An antibody Fv against a radical SAM extension domain protein

The target was a radical SAM C-terminal extension domain-containing protein from Draconibacterium halophilum, possibly just one domain of it: MDAINATAKRGIYTGAHLILGLPGESRETILAHADKMNELPITALKLHQLQLVKGTIMAKQMKTNPEWFQFYTADEYIDLTVDFIERLSPDIAIERFVSQSPKDLLISPDWGLKNFEFVAKVEKRLEERGTWQGKLRAKNE

The starting binder was an antibody Fv with these heavy and light variable domains: VH: EVQLVESGGGLVQPGGSLRLSCAASEFTFEYIEISWVRQAPGKGLEWVSVIYLVGQKRYADSVKGRFTISRDSSKNTLYLQMNSLRAEDTAVYYCARDDDDDDKEYWGQGTLVTVSS VL: DIQMTQPPSPLFASVGDRVTITCRASQSIFNLLAWYQQKPGKAPKLLIYKASTLDSGVPSRFSGSGSETEFTLTISSLQPDDFATYYCQQQISGLWTFGQGTKVEIK

Predicted starting complex, target first:
């Protein structure tokens, strides 16, 4: 998703929306987005998972090029999220970890979790791994 | 149905302290974004403070250093500790939340704080 | 910090008038703008979010438009129940900033 990044490049800063795991992004590329967010003068961030929704261009692309898409289980996405926020500055507040789509329109992923339930699982995983937001932040000296 | 109820307002002298509470029925405050907003008599709405999903906090410049937002998930209650109160802090204080699941914002009915000698 | 500016109050109008209220943001907020209605002694009521989406139960005479820095709330035919104060609010990044309000009063 490039609209949020393009806006940030123009110096329009107060918050950002970021999709973790656009089609074709490696795990390394996804995690490197945290370093980019840390360089921006943003105060808050909304995270979104990649969602396949009926009637979208992306849903059509999935039918013709399914190999472009990777969807996570909830557990896998929780780990990706923890890896991402370990690199994210603690000065950036997280306003959202996941998005919701209408259940009858959502093709994938459907984890059966409300947003607060997902956040609780992320917090538990942070505790289990002995980690926290910003622990692995890349430092510019 | 979600309901937010503020309490703890009252009359206090300048330099005094008050602690406001915001309680929800049928809903947990843990892992949600929720704010305090105030309105002085005859004036507009002024954002005061927010607590984010995992406990990060922000304050308006007018209250920074004097007010502290917090929540107690075991009591399902949001607090605003107000210290070093000034006459300018006289207002109706609302708690308000954004419900990520339905994209709606919910407001309480407000509690009046009067700072006067 | 993002500043939200509304025109000076009051705005005088009669029942049946088309009423337009503007709101300017000091920097782009995309379409992340809400409109609230407030009557004396009541909590604010959400009318419009994401600049143009009506909240559930809001009469269709209300509409919103605009993006980036310039936004408009329109009441197509003012009703007696619509005399109130209207606030715009930016919703980018969860920091809530309100305009100073525009009061619609009987002409």

The site took in a helical surface around Phe116, Val119, Ala120 and Glu123, strand residues His17 and Lys46, and loops that included Tyr13, Thr43 and the stretch from Pro90 to Phe97. Binder residues carry the prefix H: or L: for the heavy or light chain, and target residues have none. Numbering runs sequentially along each chain and follows no antibody scheme.

All structures and outcomes here were computed, and none was tested by experiment. Each variant was made from, and compared with, the best design up to that point, which we call the reference. At first this was the starting Fv, which had no reliable placement on the target.

We began in CDR-H2. Following H:Arg58Gln, the binder was predicted to hold the target less tightly, and the mutation was dropped. It exchanged a long, positive side chain for a shorter, neutral one, but neither design settled into a dependable pose, so contacts could not explain the difference.

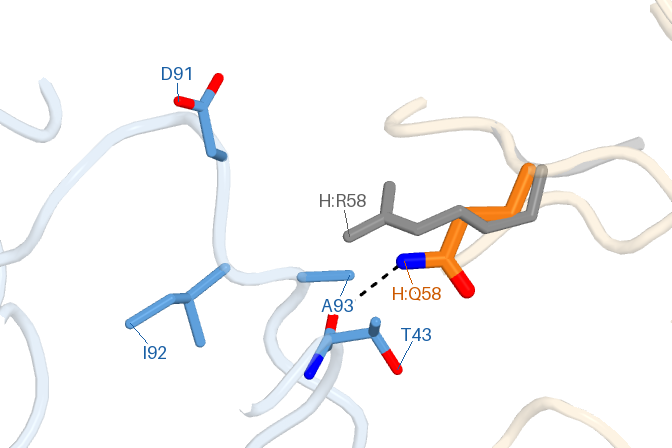
H:Arg58Gln near target Thr43, Asp91, Ile92 and Ala93, with the old side chain in gray, the new one in orange and the target's residues in blue. Here and below, any dashes link polar atoms that lie close in one sampled model; some don't hold up in repeat predictions, and the text doesn't count them.

With H:Tyr52Phe, in the same loop, the target was expected to be bound better than by the reference. A well-defined pose now appeared, with the phenyl ring resting against Ala93 and Glu95. The two side chains differ only by a hydroxyl, which suggested that this spot preferred a nonpolar ring, perhaps because a polar tip was costly to bury. This variant became the reference.

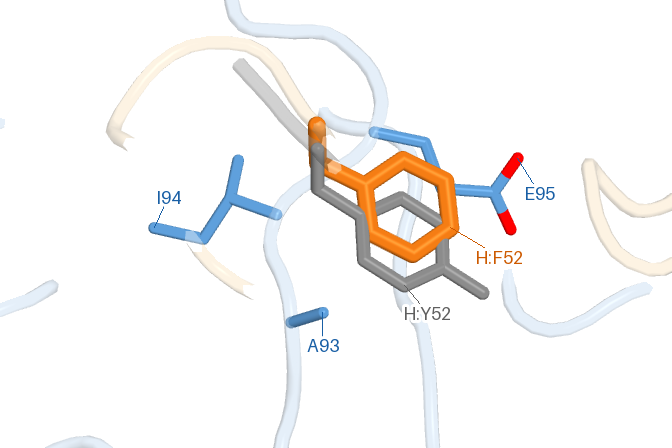
H:Tyr52Phe beside target Ala93, Ile94 and Glu95.

For L:Gln91Asn, in CDR-L3, predicted binding was lower. The glutamine had hydrogen-bonded through its backbone to Lys46, whereas the asparagine only grazed that residue. Elsewhere, L:Leu95 reached Thr43, but H:Asp101 left Lys114 and H:Asp98 came close to the similarly charged Glu95. Shortening the side chain apparently shifted the surrounding loops, and we kept the glutamine.

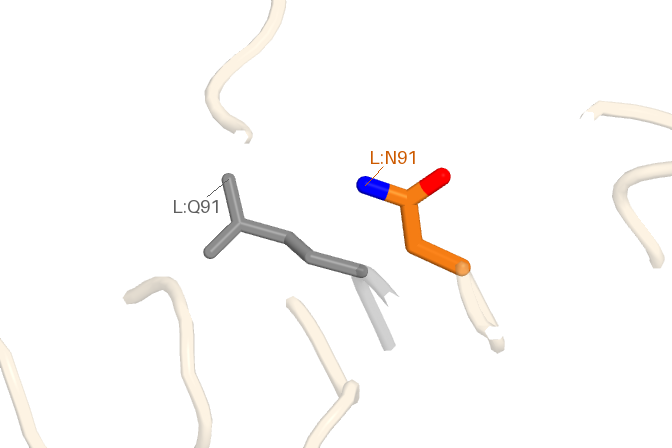
L:Gln91Asn, with no target residue near enough to be drawn.

When H:Val54Leu was applied in CDR-H2, the modelled interaction strengthened. Valine had touched Phe97 and Glu123, while leucine lay against Phe97 alone. H:Tyr31 gained a hydrogen bond to Glu123, although H:Glu30 also drew near that negative charge. The longer side chain may have fitted the aromatic ring better, but these mixed changes did not establish the cause. The leucine was carried forward.

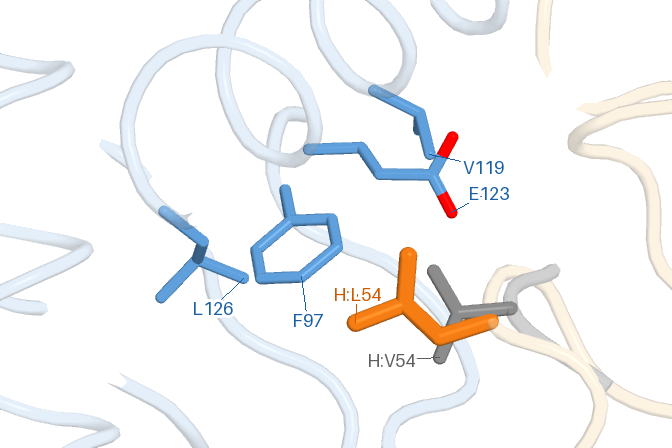
H:Val54Leu among target Phe97, Val119, Glu123 and Leu126.

Following H:Phe52Arg, the binder was predicted to hold the target far less tightly. The ring's contacts with Ala93 and Glu95 disappeared, along with any reliable pose. Arginine might have seemed a natural partner for Glu95, but taken with the tyrosine result, this pointed to a need for a nonpolar surface here. Phenylalanine stayed.

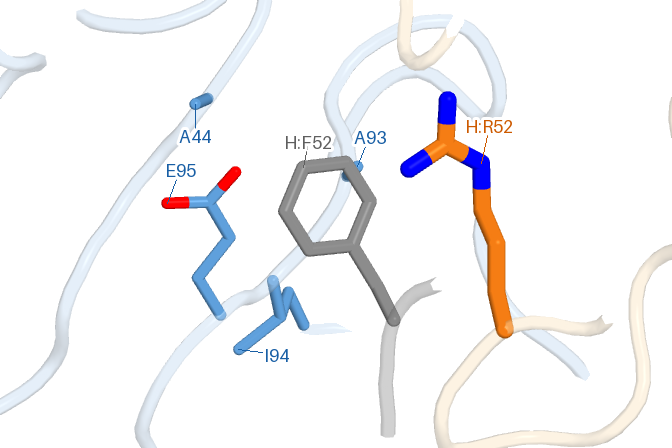
H:Phe52Arg near target Ala44, Ala93, Ile94 and Glu95.

With L:Phe30Tyr, in CDR-L1, the target was expected to be bound about as well as by the reference. Phenylalanine had made no consistent contact, and tyrosine merely brushed Thr7, while L:Leu32 slipped away from His17. At the rim of the interface, an extra hydroxyl probably mattered little. The reference was unchanged.

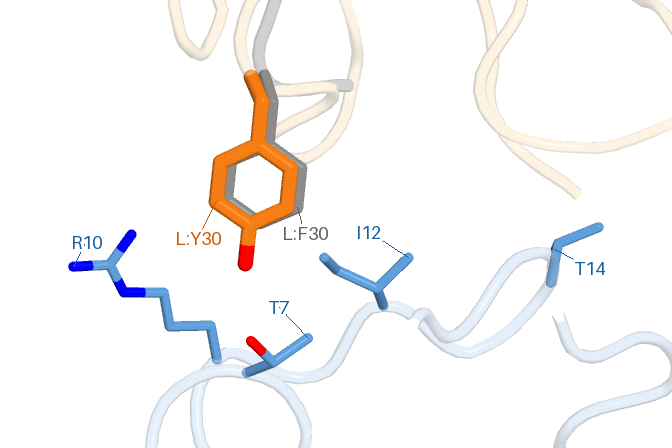
L:Phe30Tyr near target Thr7, Arg10, Ile12 and Thr14.

For L:Ile92Thr, in CDR-L3, computed binding was roughly steady. Isoleucine had leaned on His17 and hydrogen-bonded to it through the backbone, while the smaller threonine made no lasting contact. New packing appeared elsewhere, including H:Leu53 against Ile94, and the repulsive approach of H:Glu30 to Glu123 disappeared. However, H:Tyr31 and H:Gln56 lost hydrogen bonds to Glu123 and the Ile94 backbone, respectively. Gains and losses may have cancelled, and threonine was not adopted.

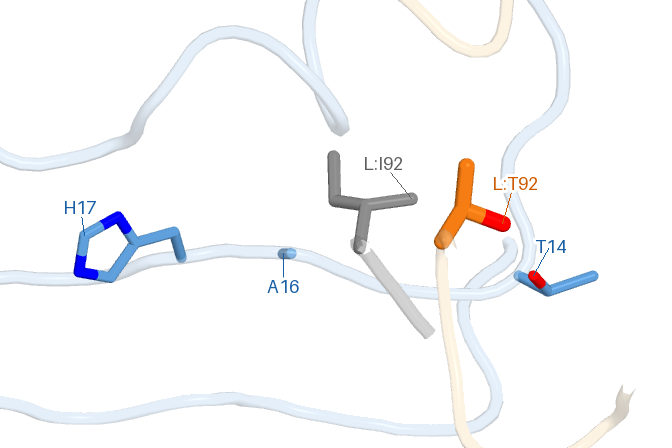
L:Ile92Thr beside target Thr14, Ala16 and His17.

When H:Asp100Ser was applied in CDR-H3, the predicted interaction persisted at about the same strength. Aspartate had formed a salt bridge with Arg96 and touched Asn115. Serine lay against both and hydrogen-bonded to Asn115 through its side chain and backbone, while L:Leu32 lost touch with His17. The salt bridge thus seemed replaceable, but the reference kept its aspartate.

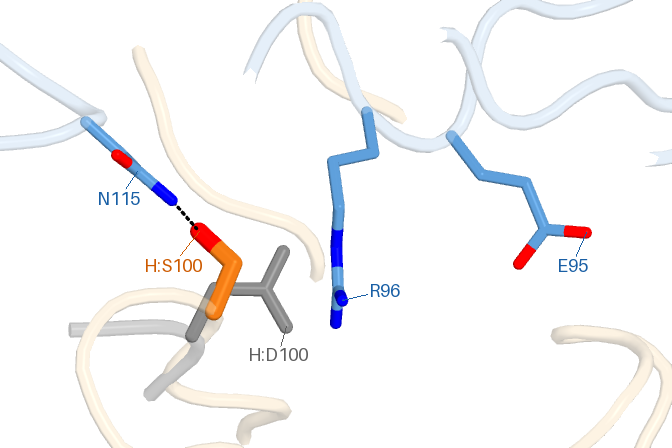
H:Asp100Ser with target Glu95, Arg96 and Asn115.

Following L:Ile92Glu, the binder was predicted to hold the target more tightly. In place of isoleucine's contacts with His17, glutamate made a hydrogen bond to that histidine, plus a salt bridge and a backbone hydrogen bond to Lys46. H:Leu54 also reached Glu123. Against this, the H:Tyr31 bond to Glu123, the H:Gln56 bond to Ile94 and the L:Leu32 contact with His17 were lost. Since threonine had brought no gain, polarity alone seemed insufficient, and the likely advantage was a negative charge with the reach to meet Lys46. This became the reference.

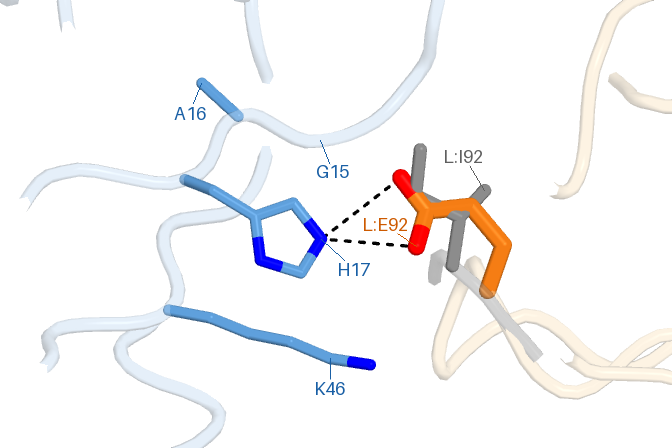
L:Ile92Glu with target Gly15, Ala16, His17 and Lys46.

With H:Arg58Phe, the target was expected to be bound worse than by the reference. Arginine had hydrogen-bonded to the backbone of Thr43 and Asp91. Phenylalanine sat against Thr43 and Ala93 but could not donate such bonds. Together with the earlier glutamine result, this suggested that the position called for a long hydrogen-bond donor, and arginine was retained.

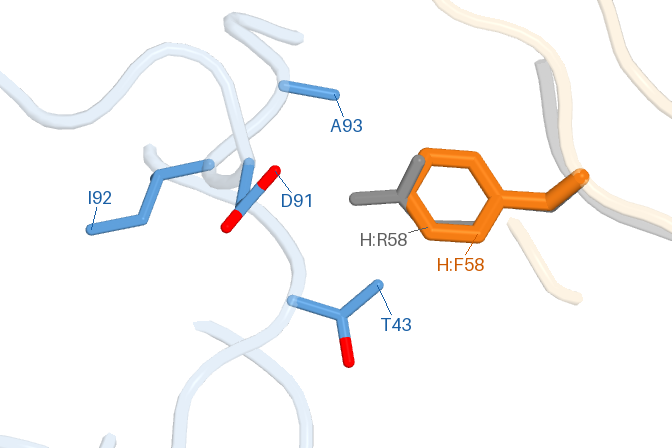
H:Arg58Phe near target Thr43, Asp91, Ile92 and Ala93.

For the combination of H:Leu53Asn and H:Arg58Asn in CDR-H2 with L:Gly94Ser in CDR-L3, predicted binding was much lower. H:Leu53 had spanned Glu95, Arg96, Phe97 and Val119, whereas asparagine kept only Phe97 and Val119, placing a polar amide against hydrophobic side chains. H:Asn58 lost arginine's bonds and found no stable partner. L:Ser94 preserved glycine's backbone bond to Glu95 and added packing and a side-chain bond there, and H:Leu54 gained Val119. The heavy-chain losses plausibly outweighed these gains, though no single mutation could be blamed. None was kept.

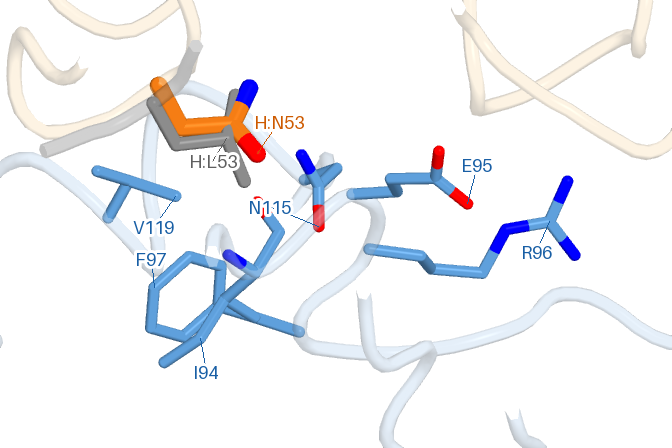
H:Leu53Asn among target Ile94, Glu95, Arg96, Phe97, Asn115 and Val119.

When L:Leu95Ile was applied in CDR-L3, the modelled interaction remained about as strong. Leucine had no regular partner, and isoleucine reached Tyr13. However, the backbone bonds from L:Glu92 to Lys46 and from L:Gly94 to Glu95 were lost. Branching closer to the main chain may have nudged the loop, trading hydrogen bonds for packing. Leucine stayed.

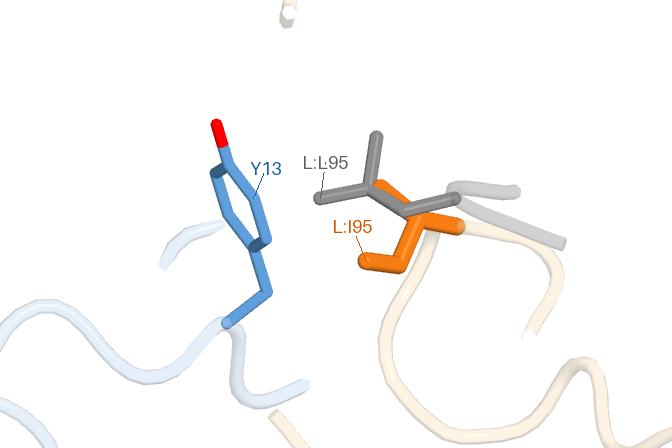
L:Leu95Ile beside target Tyr13.

Following H:Tyr31Phe, in CDR-H1, the binder was predicted to hold the target about as tightly as the reference did. Both rings covered Phe116, Val119, Ala120 and Glu123. The hydroxyl had already lost its bond to Glu123 in the reference, so the ring appeared to be doing the work. We kept tyrosine.

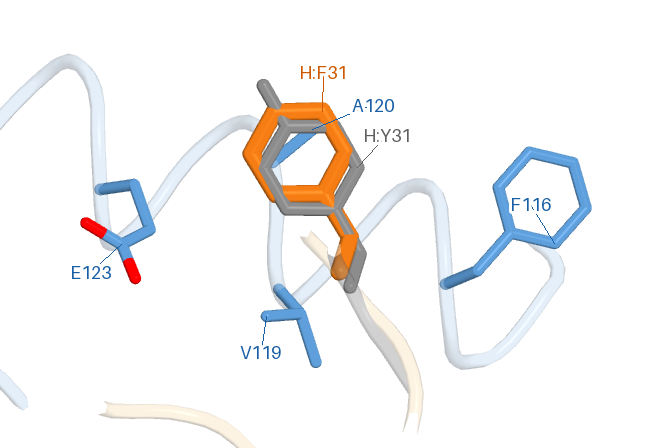
H:Tyr31Phe against target Phe116, Val119, Ala120 and Glu123.

With H:Glu30Arg in CDR-H1, together with H:Asp98Lys and H:Asp100Gly in CDR-H3, the target was expected to be bound better than by the reference. At H:30, a like-charge encounter with Glu123 became a salt bridge. H:Gly100 gave up aspartate's salt bridge and packing but hydrogen-bonded through its backbone to Arg96 and Asn115, while H:Asp101 gained a bond to Gln100. H:Lys98, replacing an aspartate with no steady contact, sat near the equally positive Lys46, a possible cost. Relief of the repulsion at Glu123 was an attractive explanation, but these mutations were not tested separately. All were carried forward.

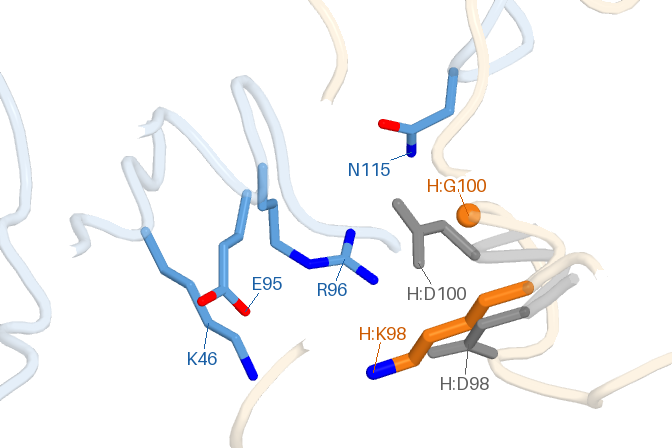
H:Asp100Gly and H:Asp98Lys with target Lys46, Glu95, Arg96 and Asn115.

That variant was the best overall, with a confidently modelled interface and far better predicted binding than the start. It combined H:Glu30Arg, H:Tyr52Phe, H:Val54Leu, H:Asp98Lys, H:Asp100Gly and L:Ile92Glu.

Its sequence was: VH: EVQLVESGGGLVQPGGSLRLSCAASEFTFRYIEISWVRQAPGKGLEWVSVIFLLGQKRYADSVKGRFTISRDSSKNTLYLQMNSLRAEDTAVYYCARKDGDDDKEYWGQGTLVTVSS VL: DIQMTQPPSPLFASVGDRVTITCRASQSIFNLLAWYQQKPGKAPKLLIYKASTLDSGVPSRFSGSGSETEFTLTISSLQPDDFATYYCQQQESGLWTFGQGTKVEIK

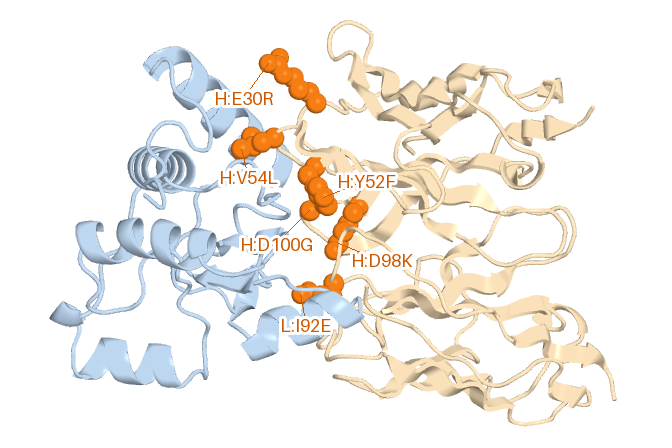
The whole final complex, with the target in pale blue, the binder in pale orange and the side chains that differ from the start as orange spheres.

So what did this target want? The predictions favored a hydrophobic centre, with phenylalanine at H:52 over Ala93, leucines at H:53 and H:54 against Phe97, and an aromatic ring at H:31 on the helix bearing Phe116 and Val119. Around it, they favored arginine at H:58 for the Thr43 and Asp91 backbone, and glutamate at L:92 for Lys46 and His17. Arginine at H:30 facing Glu123 and glycine at H:100 were supported only as part of a combination. The acidic H:Asp101 and H:Asp103 engaged Asn115 and Arg96, respectively, but were never varied.

The predictions argued against a hydroxyl or a positive charge at H:52, against giving up the arginine at H:58, and against shortening L:Gln91. Conservative swaps at L:30, L:95 and H:31 made little difference. Like charges remained between H:Lys98 and Lys46 and between H:Glu33 and Glu95, and neither pairing should be copied on the assumption that it helped.